# Binder design against a chemoreceptor zinc-binding domain-containing protein

The target is a chemoreceptor zinc-binding domain-containing protein from Rhodospirillales.

Target sequence: MIDISKARLVHLRWLLQLEKKIRHESAPALESCRTCELGKWIYSEALEKYSAYPEISFLEKRHRHFHETADILVKLFSERNFVEAEVALDELKRDSQDLIFMLTMFEYRYTGFNETS

Starting binder: QSIPEMLAQLPPKMRRLLIRLLGEIRALGEDMKAEAGVEEDPELDAQIEEARAGIARTFAEQQAAYEAAQ

Co-folded model of the target and the binder:
């Protein structure tokens, strides 16, 4: 089991770093959805072990879309298509929010998170 | 809609979880400044507050939909 608290912020951190670098005309290297730590957990364990929980299916779909959109954004930036890059950036922000929500709901419902901590 | 207004829409348990998460996101911004070796980064501060507001909005909207589906 990965650390849900840390995993839910990794993609947000990357997005903030990417957004900053795009504003300064540089782009960071991108991992694929299968090679990042969250992706490794999703495909090696979560989809099989937690298949009864719809949050995991939604998490996989949203996580894959984040990485696909991130790849598109970096390409648009390299082509200097900044209008479409801003649209893709807005999509990444929404995906990041959905990732955080789905991981929080999974932790809340299925891993025994409690409000007394 | 403000973060306090969006928090007020949540059940108490979810509100406490979101308050903690929002604090973690602000701490992330401070960690990023420390890594970059800067004391001030107004552009990052604005991005962090935008992210916090968007996440609070997602929780308020999705939690209501989730509870309606129970």
């Amino acid at each position: 089991m990965i650390d849900i608290s840390k995993a839910r912020l990794v993609h947000l951190r990357w997005l903030l770093q990417l957004e900053k670098k795009i504003r300064h005309e540089s782009a960071p290297a991108l991992e694929s959805c299968r090679t990042c730590e969250l992706g490794k957990w999703i495909y090696s364990e979560a989809l099989e072990k937690y298949s009864a929980y719809p949050e995991i299916s939604f998490l996989e779909k949203r996580h894959r879309h984040f990485h696909e959109t991130a790849d598109i954004l970096v390409k648009l930036f390299s082509e200097r298509n900044f209008v479409e890059a801003e649209v893709a950036l807005d999509e990444l922000k929404r995906d990041s929010q959905d990732l955080i929500f789905m991981l929080t709901m999974f932790e809340y419902r299925y891993t025994g998170f409690n409000e007394t901590s | 809609q403000s973060i306090p207004e969006m928090l007020a829409q949540l059940p108490p348990k979810m509100r406490r979880l979101l308050i903690r998460l929002l604090g973690e996101i602000r701490a992330l911004g401070e960690d990023m400044k420390a890594e970059a070796g800067v004391e001030e980064d107004p552009e990052l501060d604005a991005q962090i507050e935008e992210a916090r507001a968007g996440i609070a909005r997602t929780f308020a909207e999705q939690q209501a939909a989730y509870e309606a589906a129970q």

All structures and binding outcomes here are computed predictions, not measurements.

## Along binder helices 2 and 3

Does M14L/Q47M make the starting design a better or a worse binder?

Prediction: A better one, which becomes the reference. Binder Q47 touches target E19, whereas M47 also reaches L16 and K20, plausibly covering their nonpolar portions. Binder L14 keeps target M105 but loses Y108. Neither swap is tested alone.

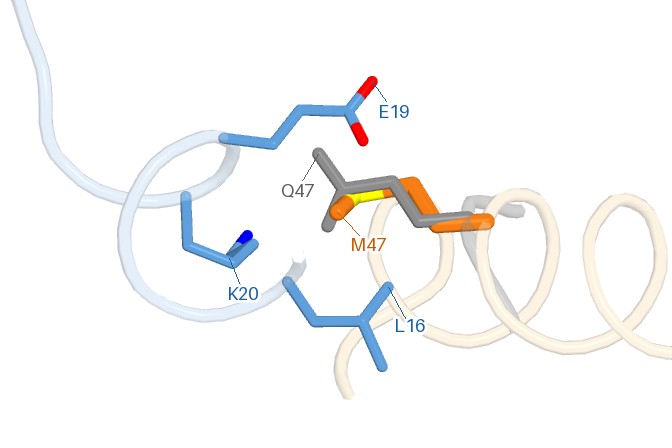
Q47M beside target L16, E19 and K20, with the old side chain gray, the new one orange and target residues blue. Dashes in these pictures mark polar contacts in a single prediction; some don't hold up in repeat predictions, and the text doesn't count them.

If we introduce I55T/F59H, should we expect improvement?

Prediction: No meaningful change, so the reference stays. Binder T55 trades packing against target Q97 and I100 for hydrogen bonding to Q97, perhaps an even exchange. Binder H59 keeps a ring against target F101 and T104.

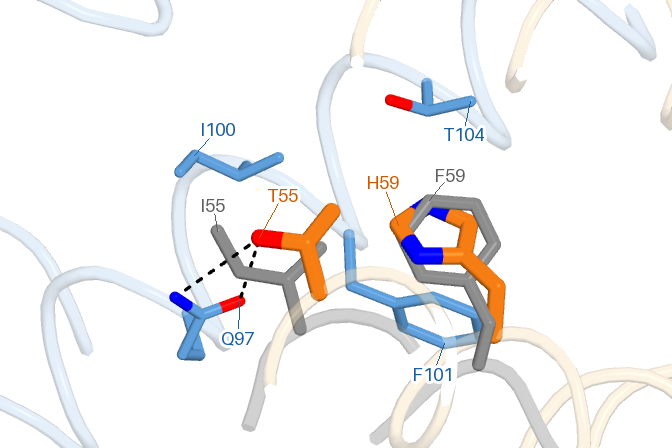
I55T/F59H with target Q97, I100, F101 and T104.

How does binding shift, if at all, with E24S/D31E?

Prediction: It shifts downward. Binder S24 lacks E24's salt bridge to target R8 and only grazes L9. Binder E31 gains a bridge to target R13, which apparently does not compensate.

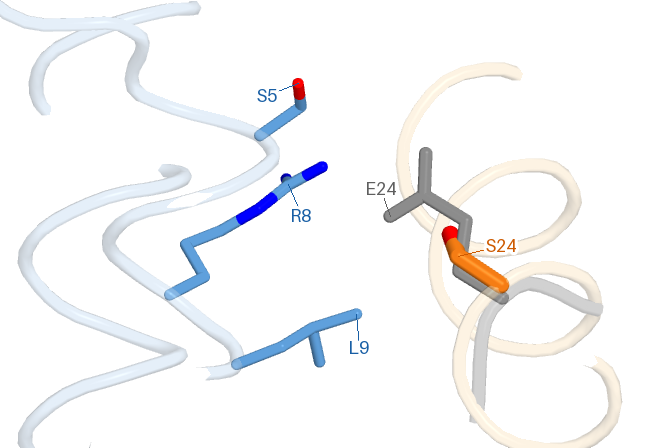
E24S near target S5, R8 and L9.

Does L17M/Q62L make the association less stable?

Prediction: No, stability is about the same. Binder M17 keeps target Y108 while exchanging T104 for E107. Binder L62 rests against target F101 as glutamine does, so overall packing seems little changed.

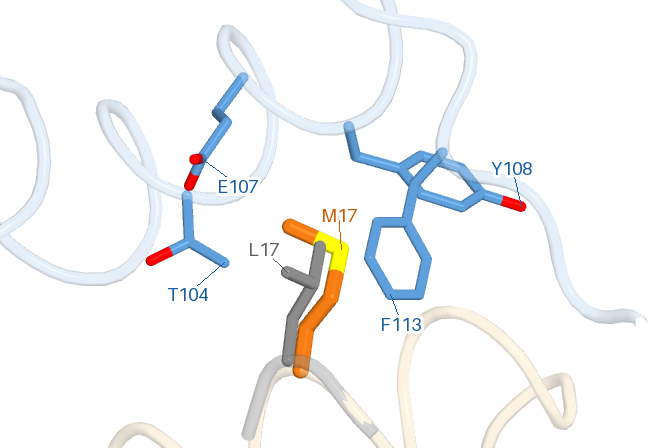
L17M among target T104, E107, Y108 and F113.

## Around target L12, L16 and Q97

Following L28Y/L44Y, how does the candidate compare with the reference?

Prediction: It binds worse. Binder Y28 keeps target R13 and L16 but loses L12, while binder position 44 still meets target K20. The salt bridge from binder E35 to target R13 also disappears, suggesting that added bulk disturbs nearby side chains.

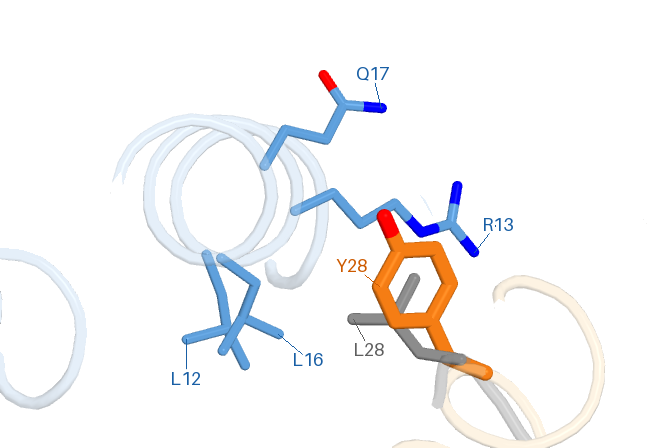
L28Y beside target L12, R13, L16 and Q17.

Is the binder better or worse with I55Y/Y66K?

Prediction: Far worse. Binder Y55 adds contact with target L12 and a hydrogen bond to S96, but binder K66 loses tyrosine's hold on target E55, M105 and R109. Losing that aromatic anchor is a likely cause, though crowding at position 55 could contribute.

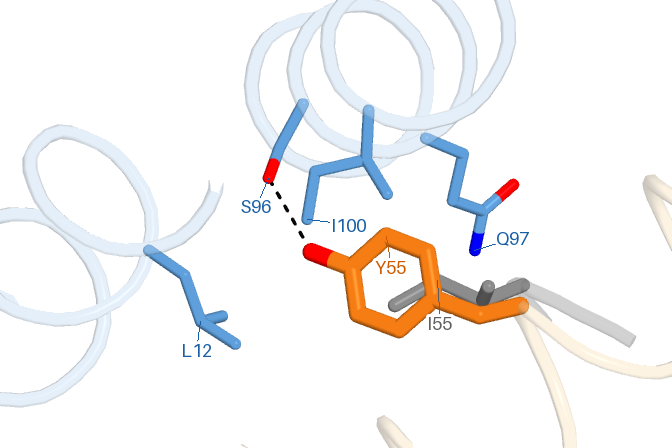
I55Y with target L12, S96, Q97 and I100.

Should we expect A51Q/Q62G to improve the binder?

Prediction: No, it stays comparable. Binder Q51 settles against target L12, which alanine only brushes, while binder G62 nearly loses contact with target F101. The effects may cancel, or both may be small.

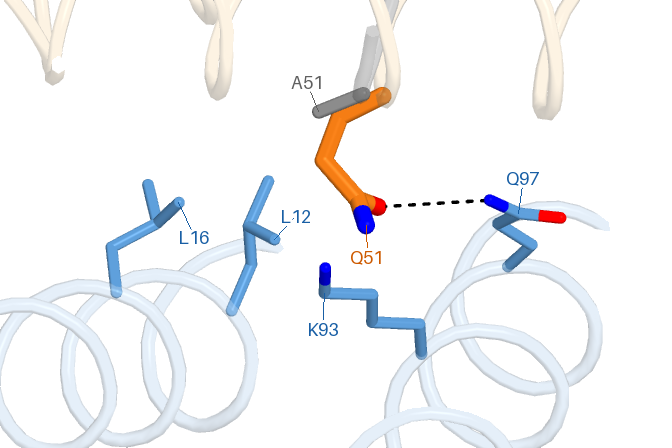
A51Q near target L12, L16, K93 and Q97.

Which way, if either, does L28F/A51G move binding?

Prediction: Downward. Binder F28 loses target L12, just as Y28 does, suggesting that branched leucine fits here better than a ring. Binder G51 gives up alanine's faint touch on the same residue and may also loosen its helix.

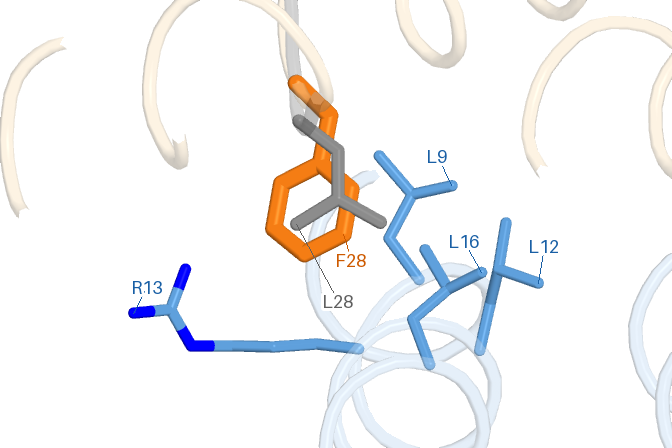
L28F beside target L9, L12, R13 and L16.

## Target F101 and the interface edges

Does D31E/F59L destabilize the complex?

Prediction: Yes, it becomes less stable. Binder L59 keeps target F101 but loses T104, as does binder L17, while binder E31 again bridges to target R13. A ring may fill position 59 better, although D31E appears in both this decline and an earlier one.

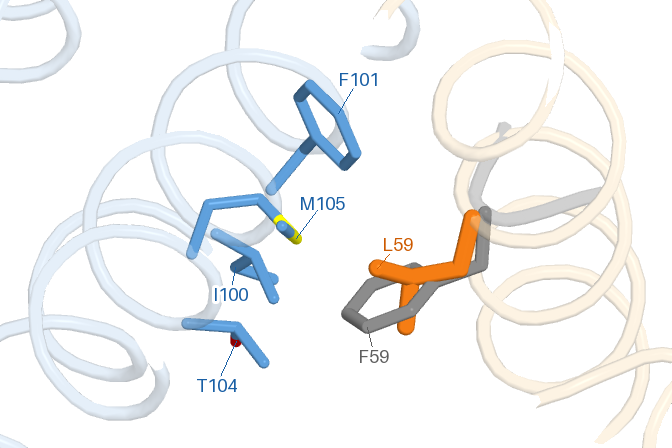
F59L with target I100, F101, T104 and M105.

How does M47Y/Q70E compare with the reference?

Prediction: It binds worse. Binder Y47 gains a hydrogen bond to target R23 but leaves K20, and binder E70 forms a salt bridge with target R109. Binder T58 also loses target Q97. The new polar contacts, competing with water, may not repay these losses.

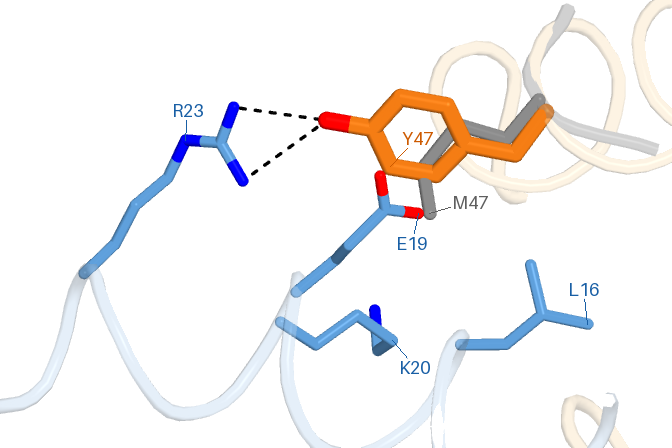
M47Y beside target L16, E19, K20 and R23.

## Around target R8, D98 and Y108

Does L21W/Q70W give a better or a worse binder?

Prediction: Neither; it stays comparable. Binder W21 adds target L9 to R8 and I100, and binder W70 spreads over target P54, E55, F58 and M102. Binder E24 loses its bridge to target R8. The contacts do not clearly explain why so much extra packing brings no gain.

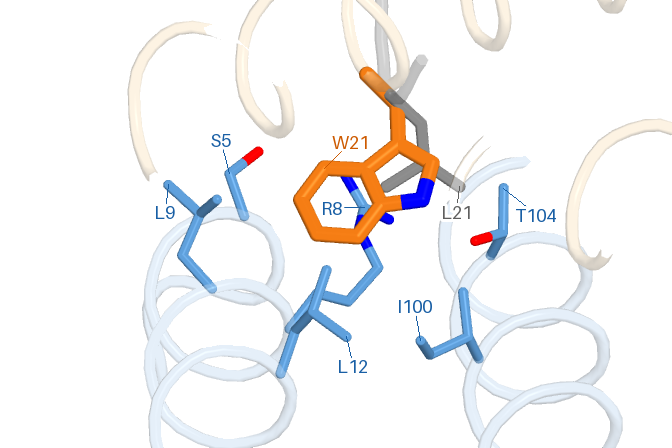
L21W among target S5, R8, L9, L12, I100 and T104.

If we introduce L14M/E24D, is improvement likely?

Prediction: No, expect a decline. Binder M14 regains target Y108, but binder D24 loses the salt bridge to target R8. Aspartate keeps the charge yet seems too short. Undoing the earlier swap at position 14 may also matter.

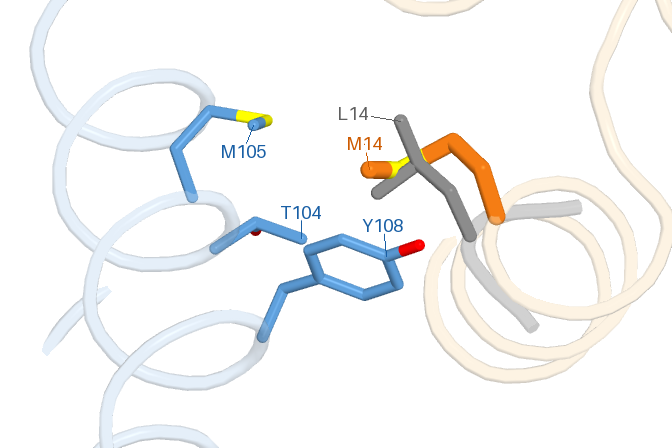
L14M near target T104, M105 and Y108.

How does binding respond to P11Y/T58D?

Prediction: It drops sharply. Binder D58 loses threonine's hydrogen bond to target Q97 and its packing against F101, and sits near target D98, where like charges probably repel. Binder Y11 finds no lasting contact, and removing proline may alter the loop. Binder L14 and Y66 both lose target M105.

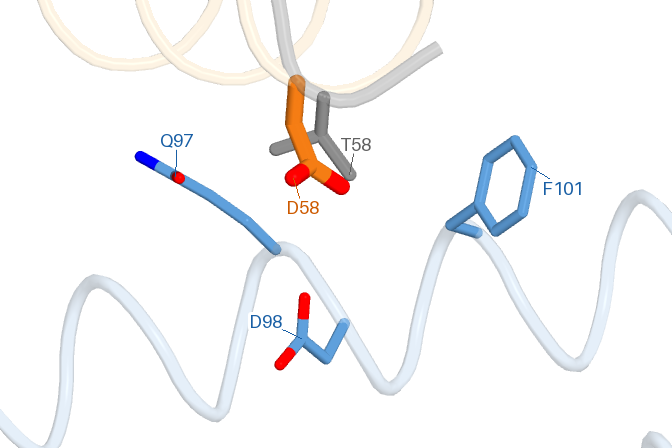
T58D beside target Q97, D98 and F101.

Does L17M/L21F make the association less stable?

Prediction: No, it becomes far more stable, and this candidate is the new reference. Binder F21 adds target L9 while keeping R8 and I100, and binder M17 again trades target T104 for E107. The gain comes even though binder E24 loses its bridge to target R8.

Since L17M/Q62L changes little, F21 is the likelier contributor, perhaps in cooperation with M17. W21 reaches the same target residues without a gain, so ring size may matter.

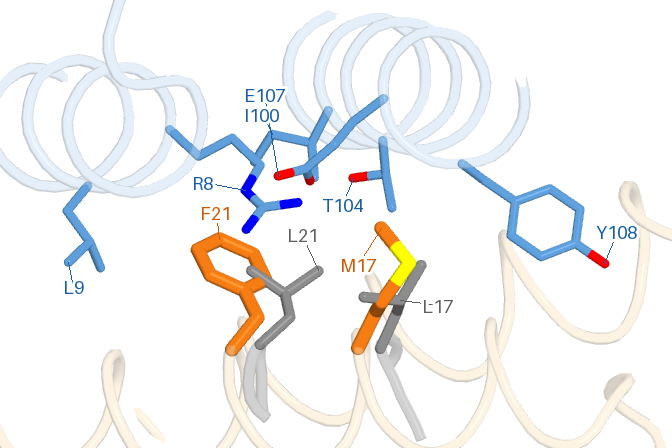
L17M/L21F with target R8, L9, I100, T104, E107 and Y108.

## The charged rim and the target's C-terminal helix

Following E43S/E50W, how does binding compare with the reference?

Prediction: It is comparable. Binder S43 gives up a salt bridge to target K20 and a hydrogen bond to H24. Binder W50 replaces a bridge to target K93 with packing and removes a negative charge near target E19. That relief may offset the losses.

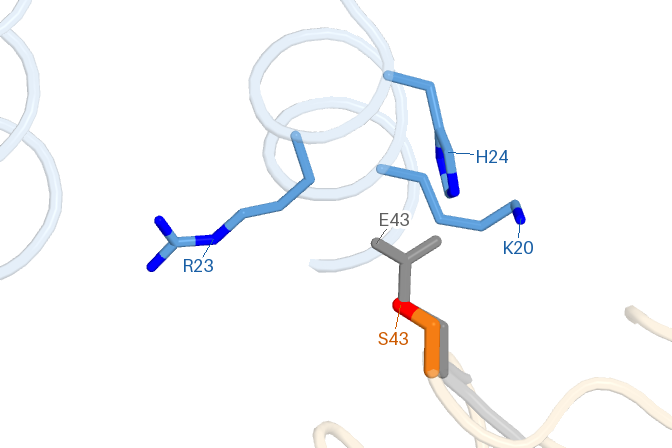
E43S near target K20, R23 and H24.

Does K13R/F21Y turn this into a better or a worse binder?

Prediction: A better binder, and the new reference. Binder R13 loses lysine's salt bridge to target E115 but gains a hydrogen bond to the backbone of target Y108, perhaps helped by arginine's broad charged tip. Binder Y21 retains phenylalanine's partners. Either swap could be responsible.

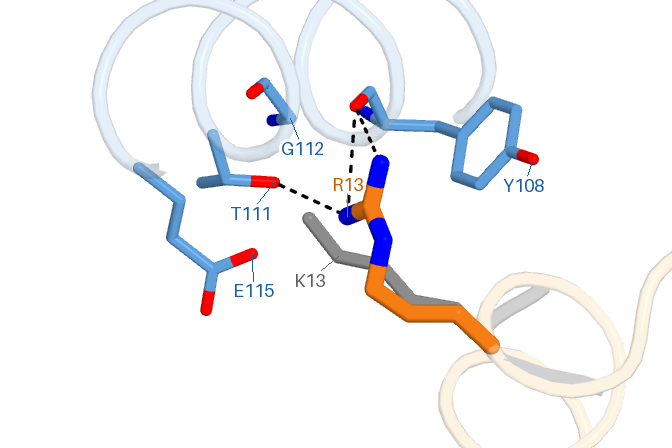
Binder K13R beside target Y108, T111, G112 and E115.

Should we expect improvement from Q63M/E67A?

Prediction: No, expect a decline. Binder M63 adds target M105 alongside F101, while binder A67 loses a faint contact with M105. Binder T58 regains its hydrogen bond to target Q97 but leaves F101, and binder Y66 stops packing against target E55. These mixed changes offer no clear explanation.

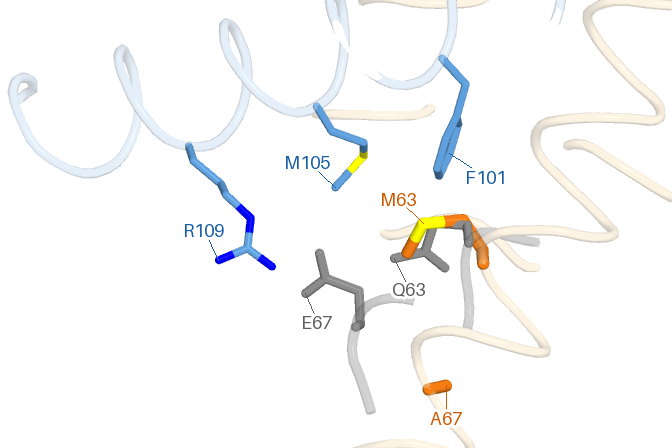
Q63M/E67A with target F101, M105 and R109.

## The whole interface

The best design carries K13R/M14L/L17M/L21Y/Q47M and is predicted to bind far better than the start, with a confidently modelled interface.

Its sequence: QSIPEMLAQLPPRLRRMLIRYLGEIRALGEDMKAEAGVEEDPELDAMIEEARAGIARTFAEQQAAYEAAQ

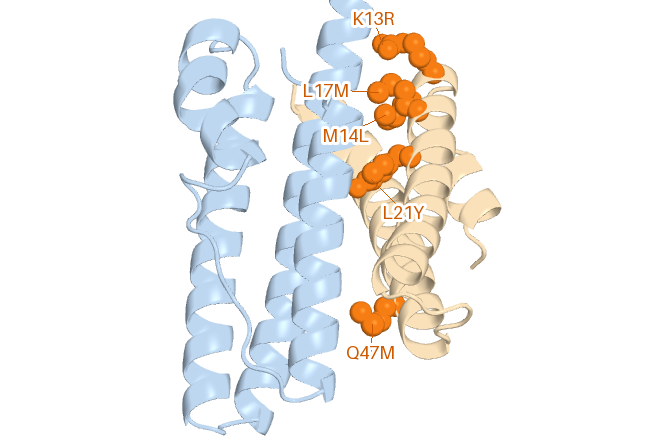
The final complex, with the target pale blue, the binder pale orange and side chains that differ from the start as orange spheres.

On binder helix 2, the predictions favor phenylalanine or tyrosine at 21 against target R8, L9 and I100, accompanied by binder R13, L14 and M17 near target Y108. They also favor leucine at 28 against target L12, and glutamate over shorter residues at 24, although its salt bridge is dispensable in the best designs.

On helix 3, they favor methionine at 47 across target L16, E19 and K20, with uncharged threonine at 58, a ring at 59 and tyrosine at 66 gathered around target F101. Binder positions 43, 50 and 62 appear more tolerant.

Because the swaps come in pairs, each preference is an inference. With that caution, the predictions favor avoiding rings at 28, tyrosine at 47 or 55, lysine at 66, and a negative charge at 58 beside target D98.